Editing a nanobody against a bacterial molybdopterin oxidoreductase

The starting design is a 117-residue nanobody that sits against a loop-rich face of its target, a bacterial molybdopterin oxidoreductase. All structures and binding outcomes here are computed, and none has been measured.

The target, possibly a single domain of the protein: MEREFVCIICPNGCRIRVEYEGTNIKNITGDECPKGKDYVKNEIINPLRVFTGSVLVEKGDFSLVSVKTPVPIPKEYLKKIGEMTRRIKVEAPIEIGQVIASNLLDNNIDLIATRKVNIINK

The starting nanobody: QLQLVESGGGLVQAGGSLRLSCTASGSTVPMGWFRQGPGKEREFVAYISVGGDRTYYADSVKGRFTISRDNAKNTLYLQMNSLKSEDTAVYYCAAYPSSGGYYFLVWGKGTRVTVSS

Folding the sequences together gives this model.
């Protein structure tokens, strides 16, 4: 496979071409510094993504709260984290930035709320 | 069973400082602080990971409050500086255990902080 990246590590914005199979990097060209190489290697070997999803909320004016990881996590964990959101128990009230669940998969993966959920008044 | 006991609450003048403690029995888990002011819903204050390397703060307390922990004593701390009347609340220790494949919060009984103007 071959991919082209634009390096975002510094203002130069180098266009870097990579030949690879799976996580095995065969060739890298177009980088102007070691940081560009490291950036591209990380995208091939260990791609990172922000998880987004929903968690059930008890006693809330909405039954779901949107959540995300505060930082990108290994892409390979996204599906597993998505499955685990069904096993998170939380009650209203919830505010933006509140930690909803912590250390998922024993891998320092946290979920924070991205919306407010008030207590439902009955 | 994980149990949480807060201490260190009291009456303090605006601009003053106070340090809250929370002793946990049981496993070392991620922990945090919440508070509930008069007539308000409970709100998040701060969180700290087991290793202490990840911390999150509510915007209302950033730069004034510092969360920390001592895992040898299984104790959580909240250093509160530059206190305002708006910080008056019952402060709750919280823990983030997991059991049976589920993730949930466990709460302490709370400790009262009153900030006089």
């Amino acid at each position: 496979m071959e991919r082209e990246f634009v390096c975002i590590i510094c203002p130069n914005g180098c266009r870097i071409r990579v030949e690879y199979e799976g996580t095995n990097i065969k060739n890298i060209t177009g980088d102007e510094c070691p940081k560009g190489k490291d950036y591209v290697k990380n995208e091939i070997i260990n791609p990172l993504r922000v998880f987004t999803g929903s968690v059930l909320v008890e006693k809330g004016d909405f039954s779901l709260v949107s959540v995300k990881t505060p930082v990108p996590i290994p892409k390979e964990y996204l599906k597993k984290i998505g499955e685990m959101t069904r096993r998170i128990k939380v009650e209203a009230p919830i505010e933006i930035g509140q930690v909803i669940a912590s250390n998922l998969l024993d891998n320092n993966i946290d979920l924070i709320a991205t919306r407010k959920v008030n207590i439902i008044n009955k | 069973q994980l149990q949480l006991v807060e201490s260190g609450g009291g009456l303090v003048q605006a601009g003053g400082s106070l340090r809250l403690s929370c002793t946990a029995s049981g496993s070392t888990v991620p922990m945090g602080w919440f508070r509930q002011g008069p007539g308000k819903e409970r709100e998040f204050v701060a969180y700290i990971s087991v290793g202490g390397d990840r911390t999150y703060y509510a915007d209302s307390v950033k730069g004034r409050f510092t969360i920390s922990r001592d895992n040898a004593k299984n104790t959580l701390y909240l250093q509160m500086n530059s206190l305002k009347s708006e910080d008056t609340a019952v402060y709750y220790c919280a823990a983030y255990p997991s059991s049976g494949g589920y993730y949930f919060l466990v709460w302490g009984k709370g400790t009262r902080v009153t900030v006089s103007s």

Numbering runs sequentially along each chain, with no antibody scheme. The binder's F44, Y47, Y56 and Y96 gather around target V99. Beside them, binder R54 forms a salt bridge with target D110, while binder Y103 pairs its backbone with target R87 and K89. Each step edits the best design so far, called the reference, and is compared with it.

The first step is Y96W/Y103F. Binder Y96 hydrogen-bonds to the backbone of target V99, and Y103 rests against target M84, I88 and L104. The prediction: a far worse binder. No reliable pose emerges. Losing the hydroxyls or fitting in a bulky tryptophan could be responsible, but the edits cannot be separated.

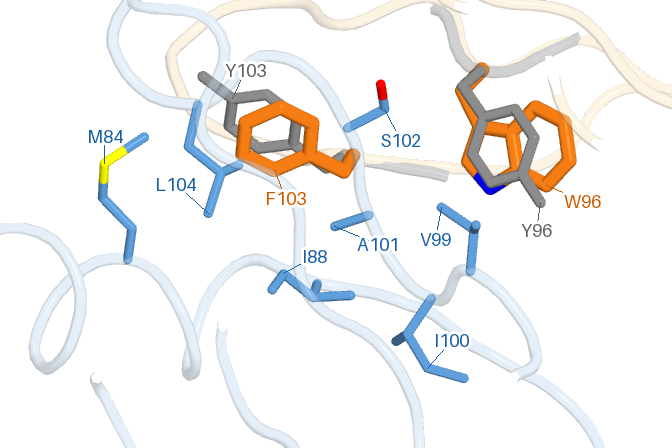
Y96W/Y103F overlaid near target I88, V99 and L104, with old side chains gray, new ones orange and target residues blue. In every panel, a dashed line is a polar contact in that particular model; some don't hold up in repeat predictions, and the text doesn't count them.

Step two is R54Y/F104Y. Besides its salt bridge, R54 hydrogen-bonds to target N108, while F104 only grazes target K89. Introduced together, the edits are predicted to impair binding severely. The nanobody has no clear placement, possibly because tyrosine offers no positive charge to target D110.

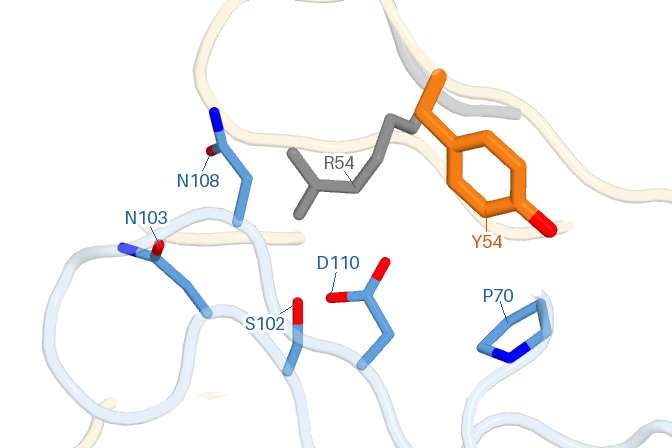
R54Y overlaid near target N108 and D110.

R54H/Y56F changes two partners of target D110, the arginine that pairs with its charge and the tyrosine that hydrogen-bonds to it. Against the reference, the variant is modelled to bind far more weakly. Its position is unresolved, but histidine is mostly neutral and phenylalanine has no hydroxyl, so both links are plausibly lost.

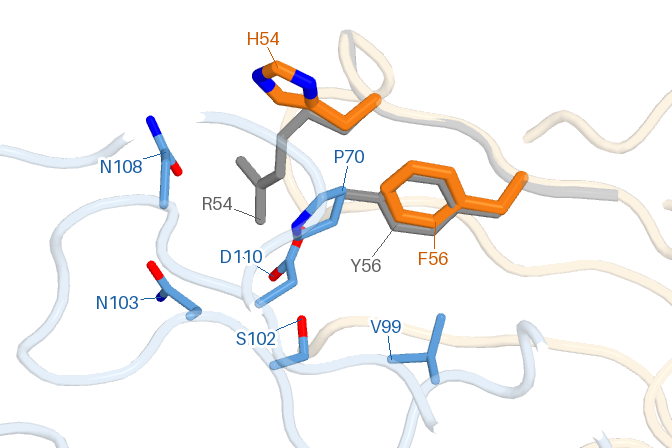
R54H/Y56F overlaid near target P70, V99, N108 and D110.

Y96R comes alone, replacing a ring that lies against target V99 and S102. Predicted affinity sinks below the reference. Arginine keeps the hydrogen bond to the V99 backbone and touches target I100 in place of S102. That bond is apparently insufficient, and a ring may suit this partly hydrophobic patch better than a flexible, charged chain.

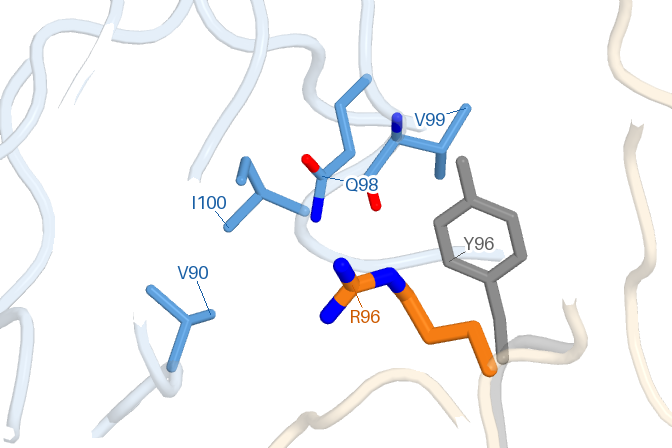
Y96R beside target V90, Q98, V99 and I100.

G101E puts an acid where glycine just brushes target R87. This variant is predicted to bind the target far worse. A nearby arginine might seem to invite glutamate, yet no dependable pose results, and the contacts do not explain why.

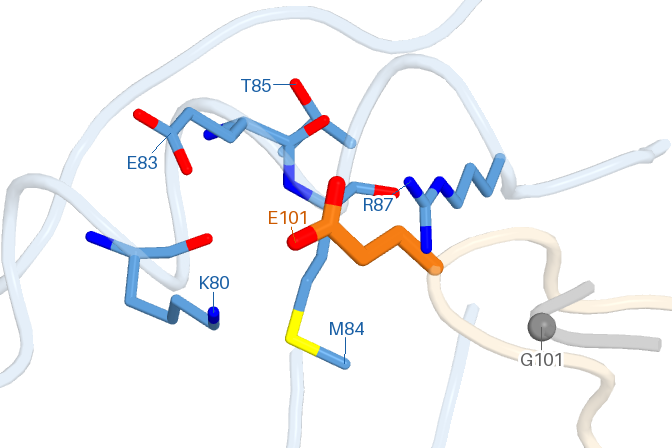
G101E overlaid near target E83, M84 and R87.

Y56F/Y96R edits the tyrosines that hydrogen-bond to target D110 and the V99 backbone, respectively. With both applied, contact with the target is expected to weaken sharply. Y96R alone retains a defined pose and this pair does not, suggesting that the Y56 hydroxyl matters, at least in that background.

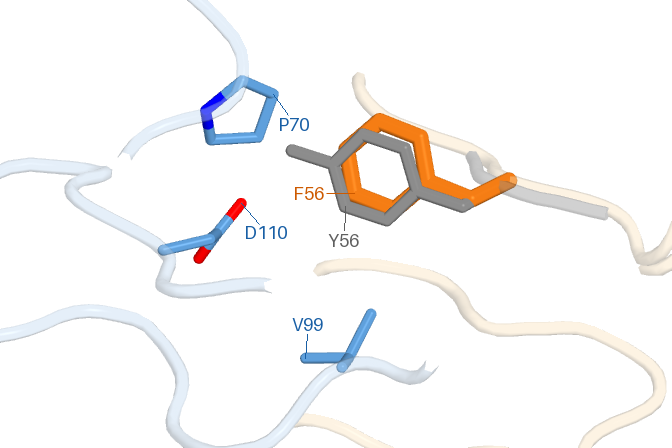
Y56F overlaid near target P70, V99 and D110.

Step seven, R54Y/Y102R, replaces the arginine paired with target D110 and a ring resting on target R87 and K89. The computed result: a much worse binder. There is no trustworthy pose to inspect. The missing salt bridge could be the cause, as could a new positive charge beside two basic residues.

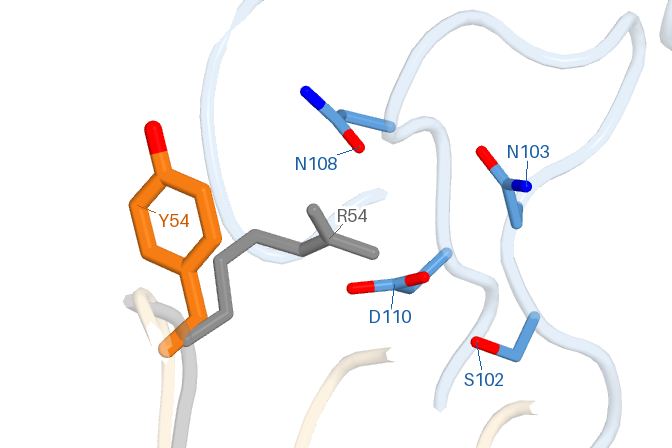
R54Y overlaid near target S102, N103, N108 and D110.

In Y47R/R54K, the outgoing tyrosine touches target V99 and hydrogen-bonds to S102, and the outgoing arginine holds target N108 and D110. These edits greatly impair predicted binding, leaving the pose uncertain. Lysine keeps the charge but lacks arginine's flat array of hydrogen-bond donors, which may matter, although Y47R could also be to blame.

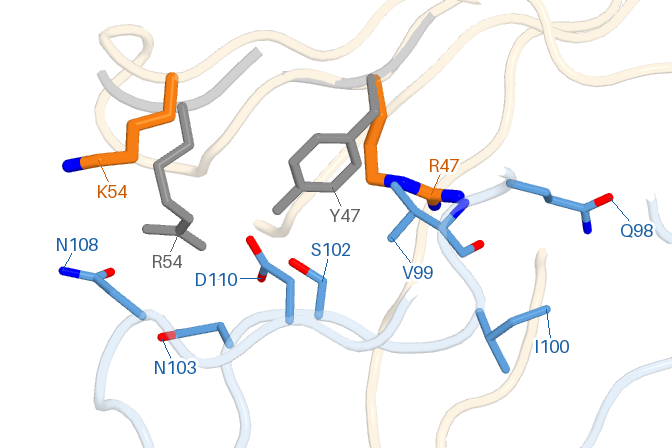
Y47R/R54K overlaid near target V99, S102, N108 and D110.

Next is Y56R/G101H. Y56 lies against target P70, V99 and D110, and G101 scarcely reaches target R87. Compared with the reference, the variant binds more weakly in the model. Binder R56 touches target P70, V99 and I112 but makes no hydrogen bond to D110, and H101 makes only glancing contact. The pose shifts and binder F44 loses its backbone bond to target E95, so the cost may be spread across the interface.

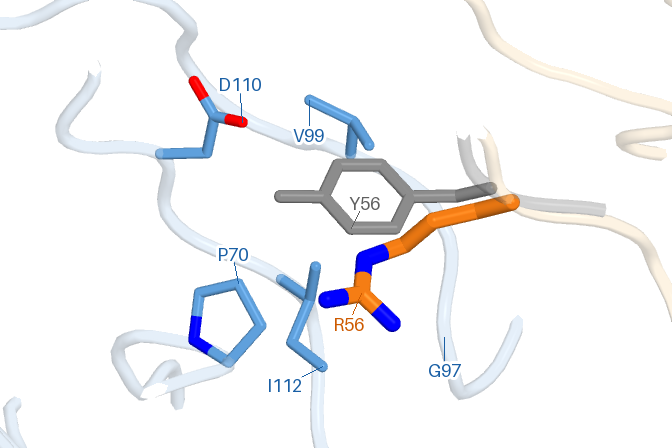
Y56R with target P70, V99, D110 and I112.

Y103I/F104Q replaces the tyrosine nestled against target M84, I88 and L104, along with its neighbor, which skims K89. Computed affinity probably falls below the reference. Q104 gains a hydrogen bond to target E91, but I103 keeps only I88 and loses the backbone pairing. A shorter, branched side chain may seat this loop less well.

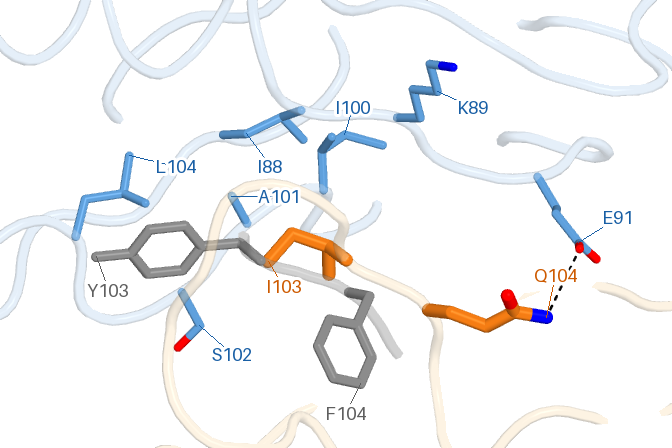
Y103I/F104Q with target I88, K89, E91 and L104.

G101L/L105Y changes two residues that hardly meet the target, G101 near its R87 and L105 near its K89 and I100. The variant is predicted to bind the target better and becomes the reference. L101 lies against target R87 and I88 and makes a backbone hydrogen bond with K89, while Y105 meets target Q98. Binder E41 and R42 also gain salt bridges to target K116 and E95. Leucine plausibly covers surface that glycine leaves bare, though either edit could contribute.

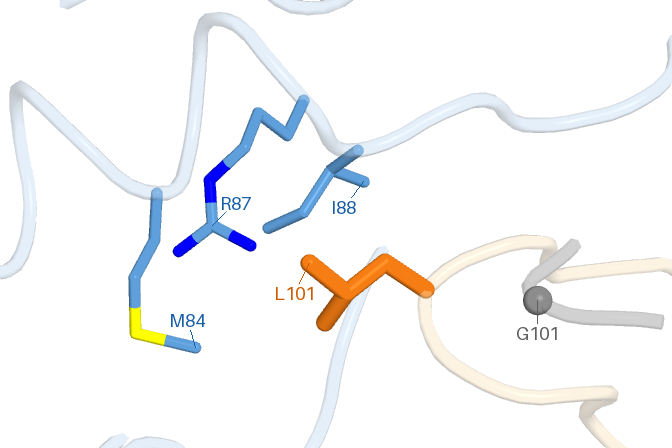
G101L beside target M84, R87 and I88.

On this new reference, R54Y/L101G removes the arginine at target D110 and the leucine at target R87 and I88. When it is applied, modelled binding weakens drastically. No convincing placement remains, perhaps because two separate parts of the interface lose their hold at once.

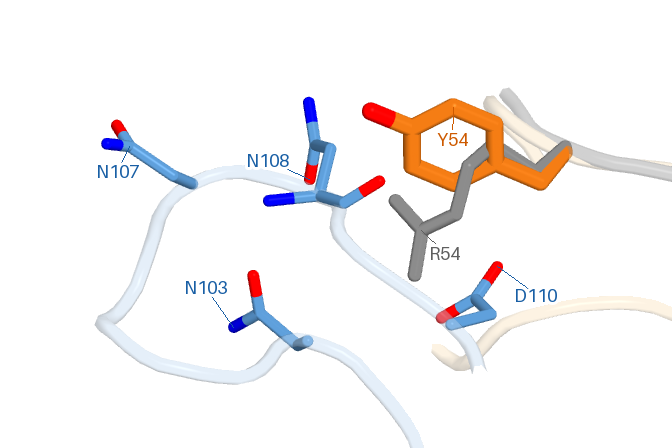
R54Y overlaid near target N103, N107, N108 and D110.

Step thirteen is R54K/F104V. R54 still engages target N108 and D110, and F104 now leans on target E91. The prediction: a far worse binder, without a settled pose. This again hints that charge alone is not enough at position 54, though the lost ring at 104 clouds the comparison.

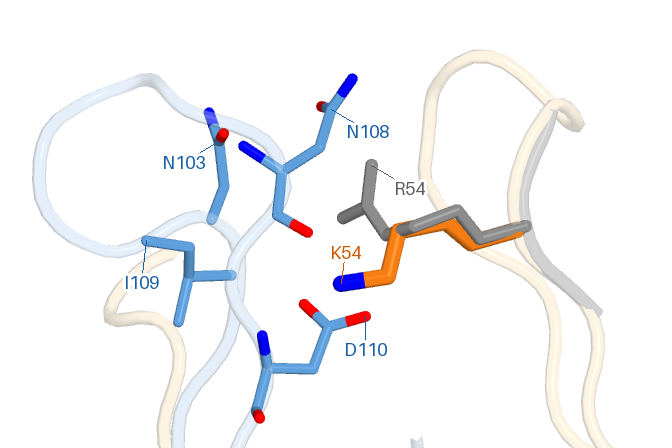
R54K overlaid near target N108, I109 and D110.

R54Y/Y105S exchanges the same partner of target D110 and shrinks the residue lying on target Q98. In this binder, the pair is computed to impair binding heavily. With no credible pose to examine, the lost arginine is the leading suspect, given the earlier steps.

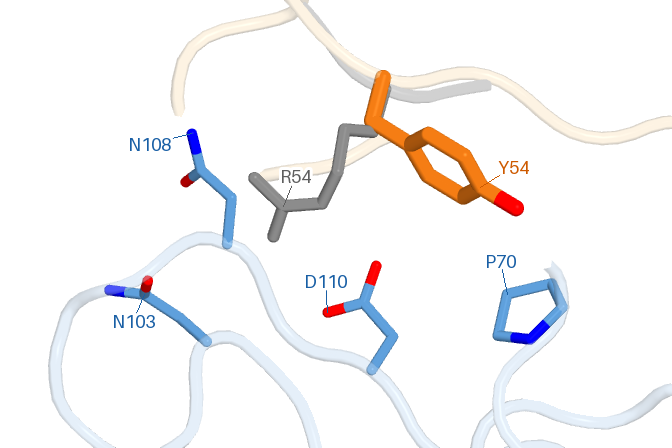
R54Y overlaid near target P70, N103, N108 and D110.

Y47N/Y96I replaces two rings on target V99, of which Y96 also hydrogen-bonds to the target backbone at V99 and I100. Set against the reference, the variant is predicted to bind more weakly. Both new residues still touch V99, but isoleucine's side chain cannot make those bonds. Binder Y105 picks one up to V99, apparently too little to compensate.

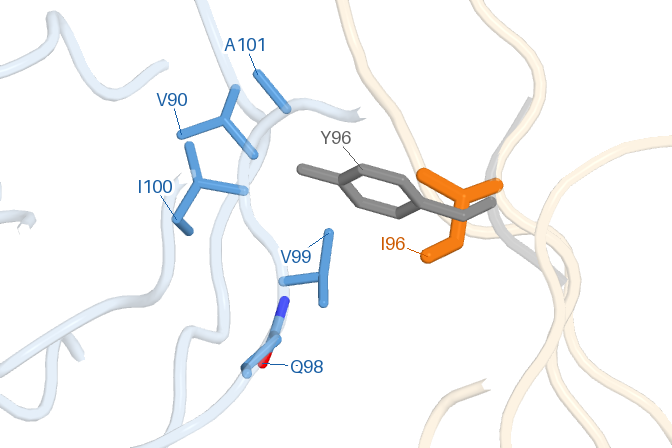
Y96I with target Q98, V99, I100 and A101.

In S99D/F104Y, the serine has no lasting contact with the target, and the phenylalanine rests on target E91. Predicted affinity rises above the reference, so both edits are carried forward. D99 also lacks a steady partner, and Y104 rests on E91 as before. These contacts do not explain the gain or show which edit supplies it.

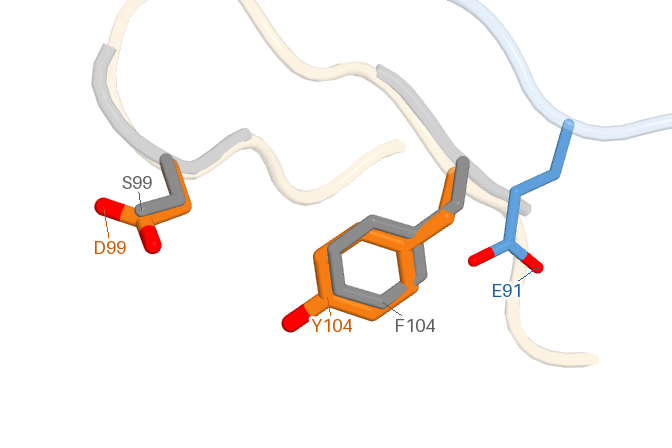
S99D/F104Y with target E91.

G51N adds a side chain at a position with no consistent target contact. The variant is expected to bind the target about as well, and the reference stays unchanged. Asparagine finds no regular partner either, which probably explains the indifference.

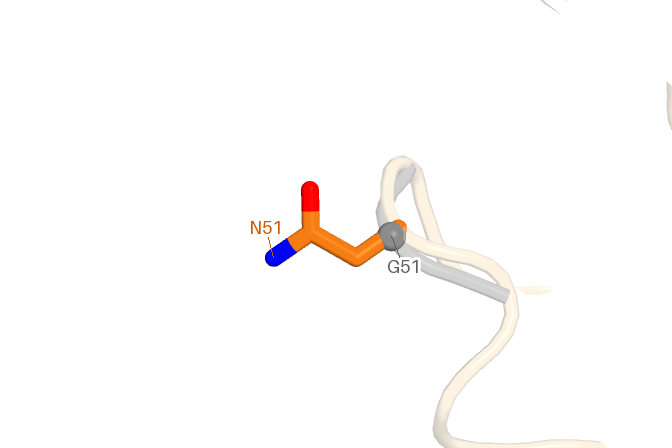
G51N, with no target residue near enough to draw.

Y105L restores the original leucine. In the current reference, Y105 touches target V90 and Q98 and hydrogen-bonds to Q98 and the V99 backbone. With this edit, binding is predicted to strengthen, and the variant becomes the reference. Leucine keeps only the packing against Q98, so the contacts offer no explanation. The result does suggest that G101L is the useful half of the earlier pair.

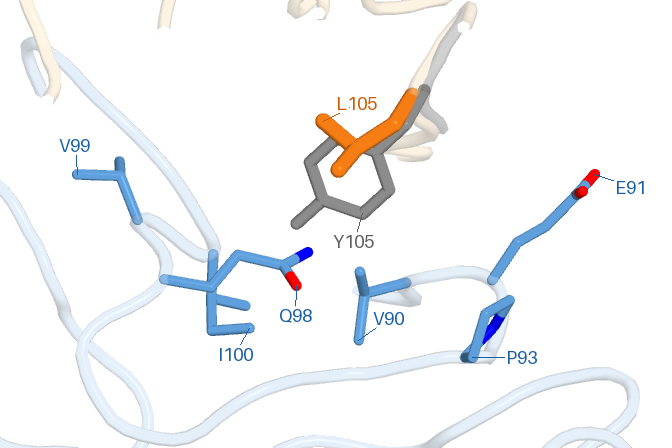
Y105L with target V90, Q98 and V99.

Y96E puts an acid in place of a ring that now simply rests on target V99. The computed outcome: a worse binder. Glutamate only brushes target V99 and I100, binder F44 loses target Q98, and binder L101 loses its packing on target R87 and I88. A charge probably suits this patch poorly, and the ring may also help seat the rest of the interface.

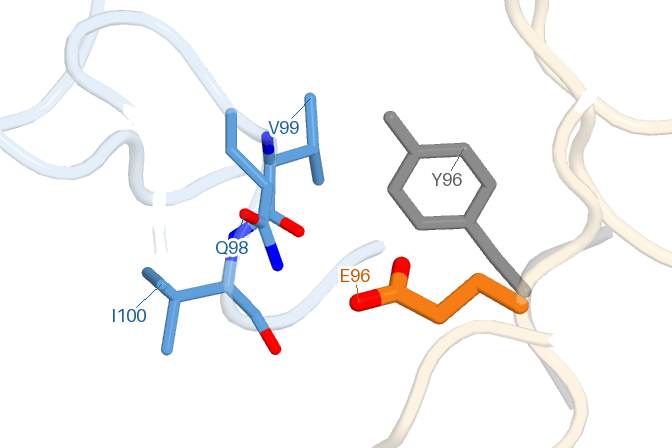
Y96E with target Q98, V99 and I100.

The best design is the reference reached with Y105L. It differs from the start by S99D/G101L/F104Y and is predicted to bind far better, with a confidently modelled interface.

Its sequence: QLQLVESGGGLVQAGGSLRLSCTASGSTVPMGWFRQGPGKEREFVAYISVGGDRTYYADSVKGRFTISRDNAKNTLYLQMNSLKSEDTAVYYCAAYPSDGLYYYLVWGKGTRVTVSS

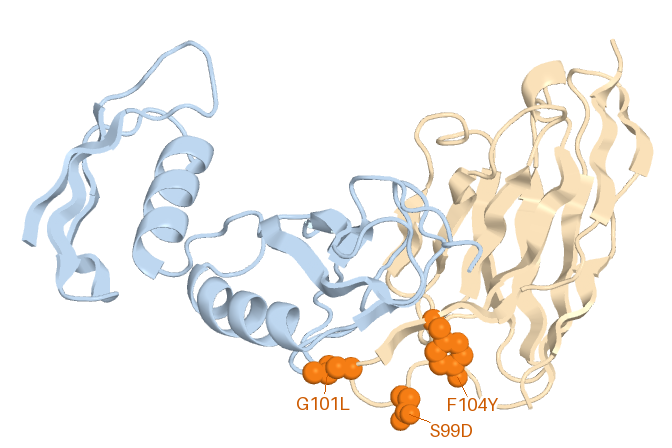
The whole final complex, with the target pale blue, the binder pale orange and the side chains of S99D/G101L/F104Y as orange spheres.

The predictions favor a binder that meets target D110 with arginine at 54 and tyrosine at 56, the arginine also holding target N108. Every variant lacking R54 fares far worse, even with lysine, although each carries a second edit. Around target Q98 and V99, the favored design presents aromatic rings at 34, 44, 47, 56 and 96. The evidence is cleanest at 96, where either arginine or glutamate alone lowers predicted binding. Binder F34 and F44 go untested, as does E41, which pairs with target K116.

Along target R87 to E91, the predictions favor leucine at 101 followed by tyrosines at 102, 103 and 104, combining side-chain packing with backbone hydrogen bonds from 101 and 103. Aspartate at 99 accompanies them, its own contribution unknown. At 105, leucine is preferred to tyrosine despite making no hydrogen bonds to the target. What they discourage is replacing R54 or Y56, shrinking or charging the rings around target V99, putting glutamate at 101, and probably trading the rings at 103 and 104 for smaller side chains.